User: What surface of the target does the binder cover?

Advisor: The target is a GNAT family protein from Micrococcaceae, possibly a single domain of it. The binder, a nanobody, covers a helical face and a neighbouring strand. All structures and outcomes here are computed, so each verdict rests on a predicted interface and not on an experiment.

User: These are the sequences.

Target: MEVLHAATRHVFTSMQQVDRFEGQTREDNIAMRRTFLKCGWVKEAHYREGWPVEGGEPLASVAYAILRRDWETGRTTTFVWEDLVL

Starting nanobody: QVQLQESGGGLEQAGDSLRLSCAASGLTSSLSFTGWFRQAPGKEREFVAYIIDSDGDTYYTNSVKGRFTISRDNAKNTVYLQMNSLKPEDTAVYYCARLRLRVVFSRVKPEFYWGQGTQVTVSS

Where do they meet?

Advisor: Counting sequentially along each chain, without antibody numbering, the binder's F33, F47 and Y50 lie against the target helix from E2 to H10. Its CDR3 loop runs along the target's D19 to G23. The starting design is the current lead, and each trial is built on and compared with whichever design holds that place.

User: Trial 1 makes L31M and P110H in the binder. What happens?

Advisor: The modelled interface deteriorates. In the current lead, L31 in CDR1 touches the target's M15, and P110 in CDR3 rests against F21 and G23. The variant cannot be placed reliably, so its contacts are unknown. A polar histidine may suit that nonpolar spot poorly, but either mutation could be responsible.

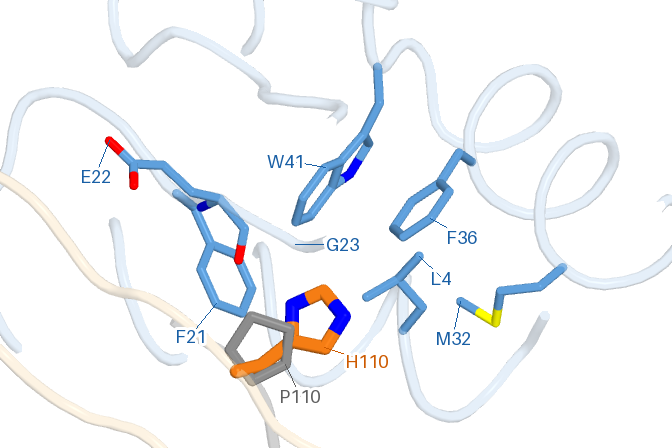
P110H near the target's F21, G23 and F36, with the old side chain gray, the new one orange and target residues blue. The close-ups each come from a single predicted structure, whose polar contacts are dashed; the description keeps to bonds found in a majority of the models.

User: What about trial 2, with F33S, R107H and P110N?

Advisor: It underperforms in silico by a wide margin, with no dependable binding arrangement. Serine removes a ring that covers the target's V3, A6, A7 and H10, histidine replaces an arginine salt-bridged to E22, and asparagine puts a polar group beside F21. Their effects cannot be separated.

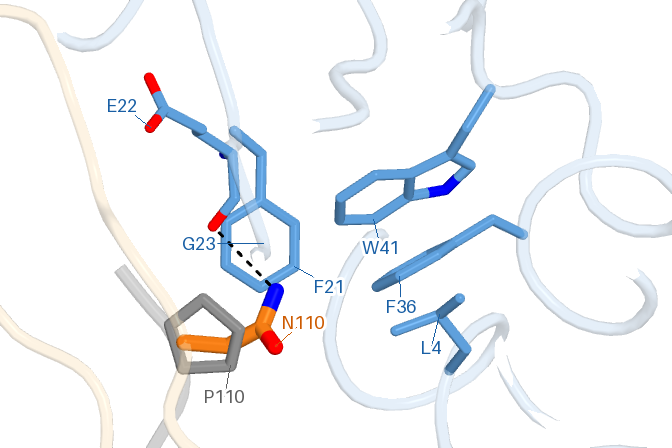
P110N beside the target's F21, E22 and G23.

User: Trial 3 is P110L alone.

Advisor: The modelled interface improves greatly, and this becomes the current lead. Leucine keeps proline's contact with the target's F21, gives up G23 and reaches F36. It also has the backbone NH that proline lacks, and a backbone hydrogen bond forms with E22. The gain probably comes from both a better hydrophobic fit and longer pairing with the strand.

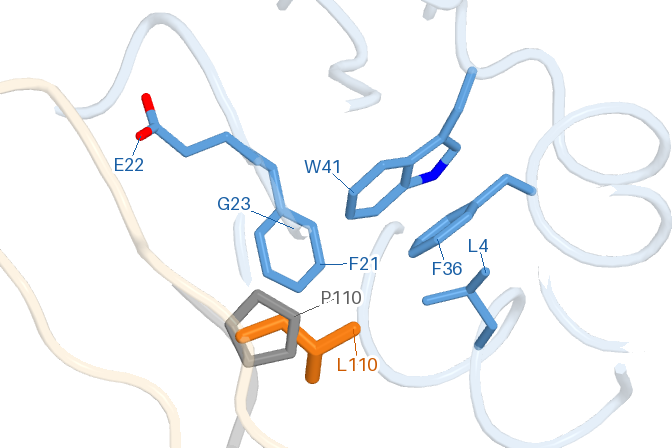
P110L among the target's F21, E22 and F36.

User: How does trial 4 fare, with Y50P, L99F and R107G?

Advisor: It falls far behind in silico. Proline loses the tyrosine's hold on the target's V3 and A6, while F99 touches V3 as leucine does. Glycine gives up the salt bridge to E22 and only grazes the strand. Nearby, the binder's S106 trades its backbone pairing with D19 and R20 for other hydrogen bonds, and V103 leaves M15 as L101 gains V11. Both parts of the interface are disturbed, so no one mutation takes the blame.

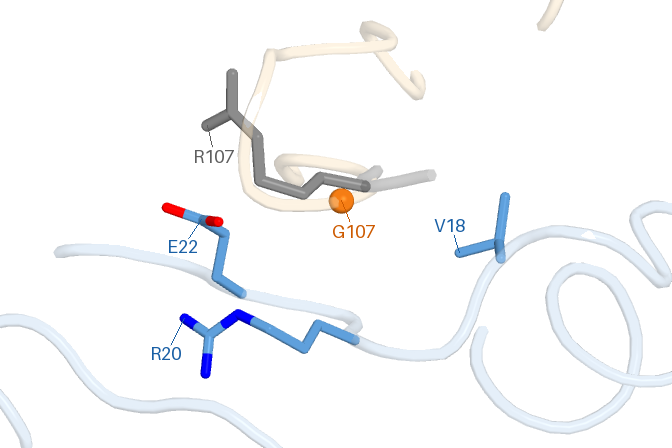
R107G next to the target's V18, R20 and E22.

User: Trial 5 pairs F33I with T58I.

Advisor: This pair outperforms the current lead in silico and replaces it. Isoleucine at 33 keeps only A7 of the target residues the ring covers, and position 58 has no lasting contact before or after. However, the binder's I52 now lies against H10, and S54 hydrogen-bonds to it. A smaller residue at 33 may let CDR2 settle closer, though neither mutation is tested alone.

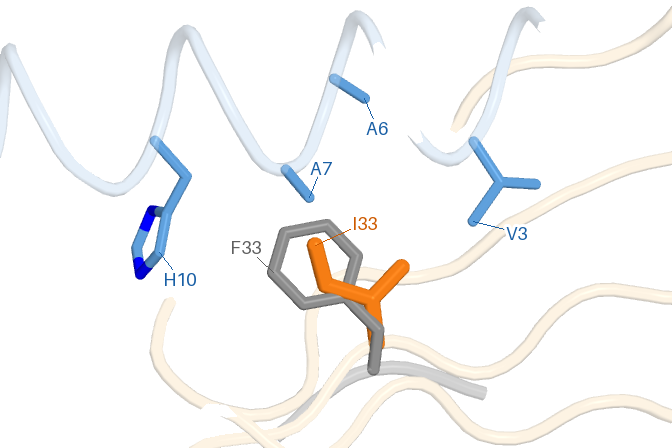
F33I facing the target's V3, A6, A7 and H10.

User: What do S106W and V108K do in trial 6?

Advisor: The modelled interface deteriorates sharply, and the binder has no trustworthy placement. In the current lead, S106 pairs through its backbone with the target's D19 and R20. V108 pairs with R20 and E22 while its side chain nestles among V11, V18 and F21. Burying a charge there is probably costly, and the bulky tryptophan may add to the trouble.

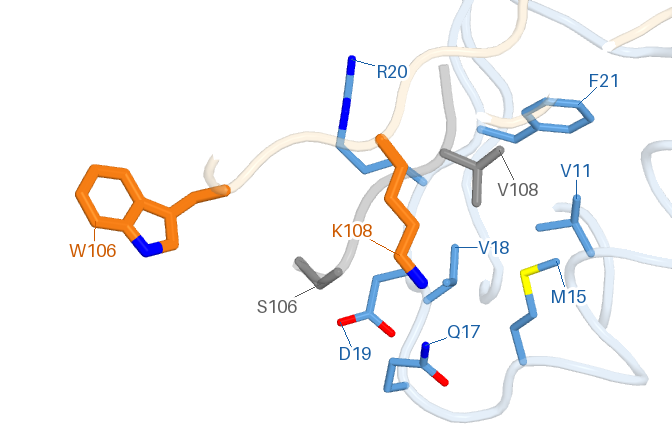
V108K and S106W laid onto the earlier design's pose, near the target's V11, V18, D19 and F21.

User: Trial 7 tries Y50F and D57Y.

Advisor: The variant underperforms in silico. Phenylalanine still covers the target's V3 and A6 but lacks the hydroxyl that hydrogen-bonds to R9 in the current lead. Y57 loses aspartate's salt bridge to that same arginine. The binder's Y59 gains contact with E2, which apparently does not make up for leaving R9 without these partners.

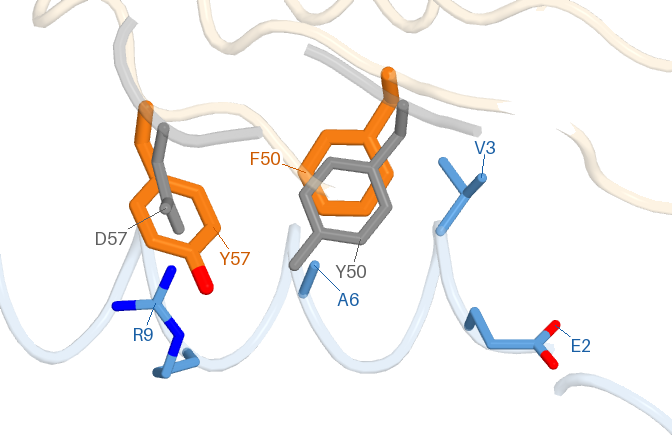
Y50F and D57Y by the target's V3, A6 and R9.

User: And I33L, Y50H and L110D in trial 8?

Advisor: A large deterioration of the modelled interface follows, and no clear arrangement emerges. The mutations alter the residues touching the target's A7, its V3, A6 and R9, and its F21 and F36, respectively. A negative charge against those two aromatic rings is a plausible cause, but it is not isolated.

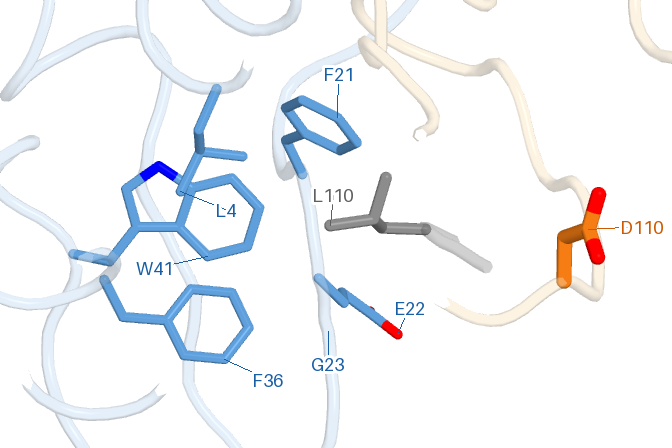
L110D laid onto the earlier design's pose, near the target's F21 and F36.

User: Trial 9 combines Y59N and V108H.

Advisor: It underperforms heavily in silico, leaving the binder's position uncertain. Y59 only brushes the target's E2 in the current lead, whereas V108 sits among V11, V18 and F21. That makes the larger, more polar histidine the likelier culprit.

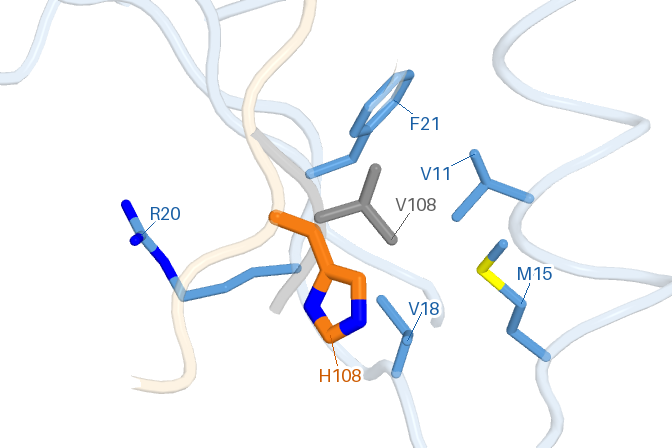
V108H with the target's V11, V18 and F21.

User: What does K109V do by itself in trial 10?

Advisor: The modelled interface is essentially unchanged, so the current lead stays. Lysine only skims the target's F21 and E22. Valine sits against E22, while the binder's R107 loses some of its own contact with that residue. The lysine's charge appears dispensable.

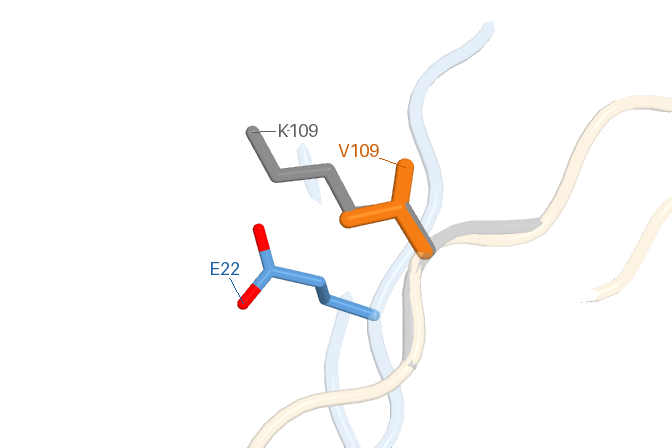
K109V beside the target's E22.

User: Trial 11 brings Y50S and F105E.

Advisor: Here the modelled interface deteriorates markedly. Serine scarcely reaches the target's V3 and loses A6 and R9, although the binder's Y59 picks up A6. Position 105 is marginal either way, with phenylalanine skirting Q17 and V18 and glutamate only Q17. The missing tyrosine seems the main cost, but the new charge could contribute.

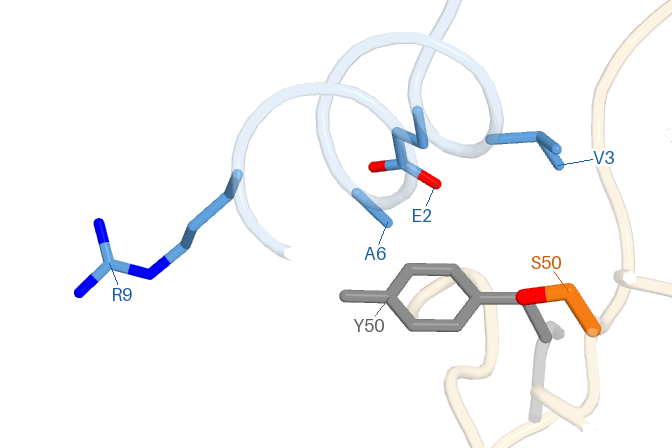
Y50S opposite the target's V3, A6 and R9.

User: What comes of R102T, S106R and K109V in trial 12?

Advisor: The modelled interface improves, and all three carry forward into the current lead. R106 keeps serine's backbone bonds with the target's D19 and R20 and adds a salt bridge to D19. V109 again rests on E22, position 102 has no regular contact in either form, and the binder's S54 loses its bond to H10. Since K109V alone is neutral, the new charge pair is the most plausible explanation, though R102T cannot be excluded.

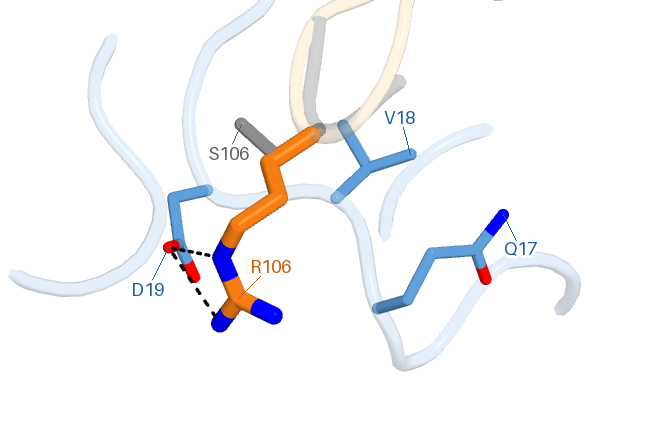
S106R near the target's Q17, V18 and D19.

User: Trial 13 is the single mutation Y50R.

Advisor: It underperforms the current lead in silico. Arginine still lies across the target's V3 and A6, but the hydrogen bond to R9 gives way to a positive charge close to that arginine. The lost bond and the repulsion probably account for the drop.

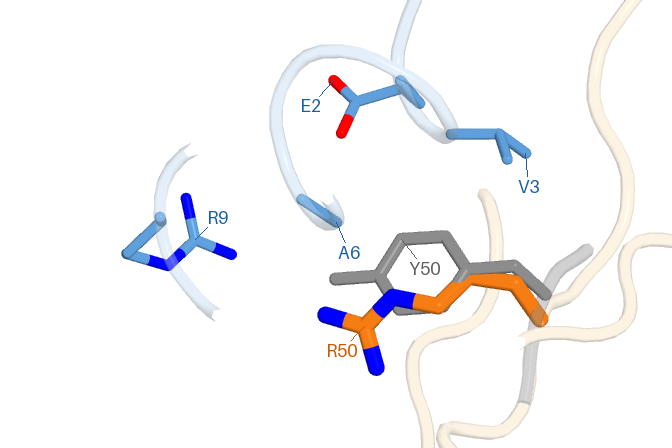
Y50R with the target's V3, A6 and R9.

User: And V108N in trial 14?

Advisor: The modelled interface deteriorates severely, with no reliable placement for the binder. Asparagine is close to valine in size, so its polar amide probably fits badly among the target's V11, V18 and F21. It also favors strand geometry less, which may weaken the backbone pairing with R20 and E22.

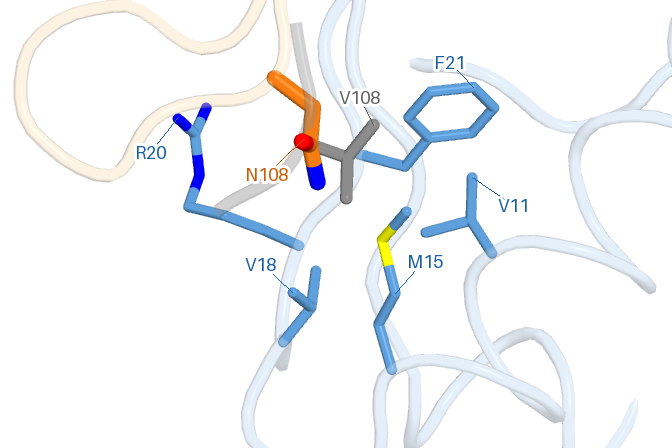
V108N amid the target's V11, V18 and F21.

User: Trial 15 makes D55E and R107N.

Advisor: The variant is about level in silico and is not kept. D55 makes only glancing contact with the target's H10, and glutamate makes none that persists. N107 stays against R20 and replaces the salt bridge to E22 with a hydrogen bond and close contact. This suggests that a neutral polar partner for E22 can suffice.

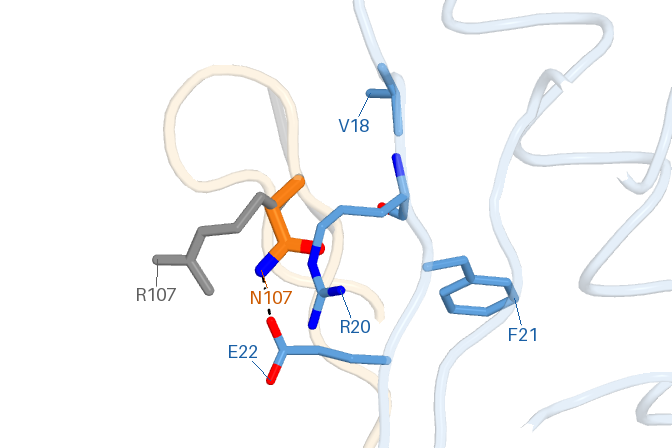
R107N next to the target's R20 and E22.

User: How do I33L, V108Y and L110V fare in trial 16?

Advisor: They underperform badly in silico, and the complex has no well-defined arrangement. Tyrosine may be too large for valine's place among the target's V11, V18 and F21. The shorter V110 could also weaken contact with F21, and L33 reshapes the side chain against A7, so the cause remains shared or uncertain.

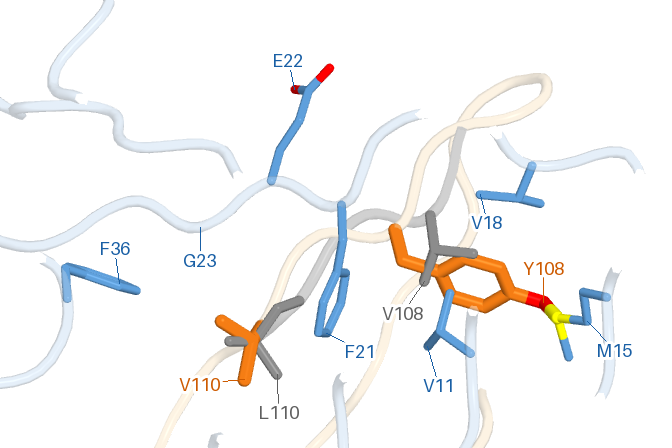
V108Y and L110V near the target's V11, V18, F21 and F36.

User: Which design is best overall?

Advisor: The one from trial 12, carrying F33I, T58I, R102T, S106R, K109V and P110L. It far outperforms the start in silico, and its interface is predicted with confidence.

Final nanobody: QVQLQESGGGLEQAGDSLRLSCAASGLTSSLSITGWFRQAPGKEREFVAYIIDSDGDIYYTNSVKGRFTISRDNAKNTVYLQMNSLKPEDTAVYYCARLRLTVVFRRVVLEFYWGQGTQVTVSS

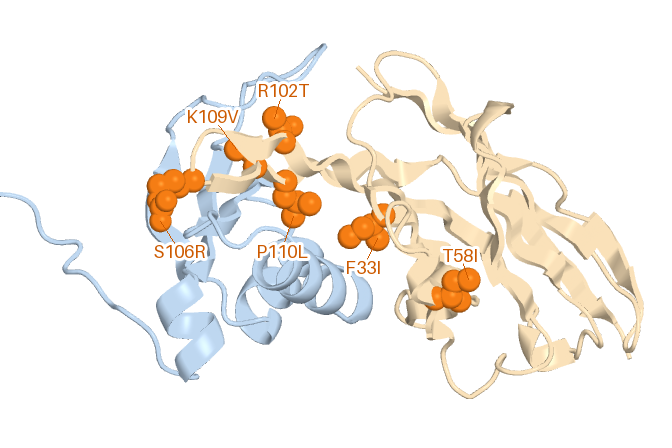
The final complex, with the target pale blue, the binder pale orange and side chains that differ from the start as orange spheres.

User: So what does this target want from a binder?

Advisor: The predictions favor a CDR3 that pairs backbone to backbone with the target's D19, R20 and E22 through binder positions 106, 108 and 110. Position 108 suits a compact hydrophobic residue, valine, against V11, V18 and F21. Position 110 suits leucine, which covers F21 and supplies a backbone NH. Arginine at 106 complements D19, position 107 appears to accept arginine or asparagine opposite E22, and 109 takes lysine or valine.

On the helix, they favor tyrosine at 50, covering V3 and A6 and bonding to R9, with aspartate at 57 as another partner for R9. The binder's F37, F47 and L99 surround V3, while I33 meets A7 and I52 meets H10.

The clearest things to avoid are a polar residue at 108, proline at 110 and a positive charge at 50. Bulk or charge at 108, polar groups at 110 and small residues at 50 also look unfavorable, though that evidence comes from combined mutations.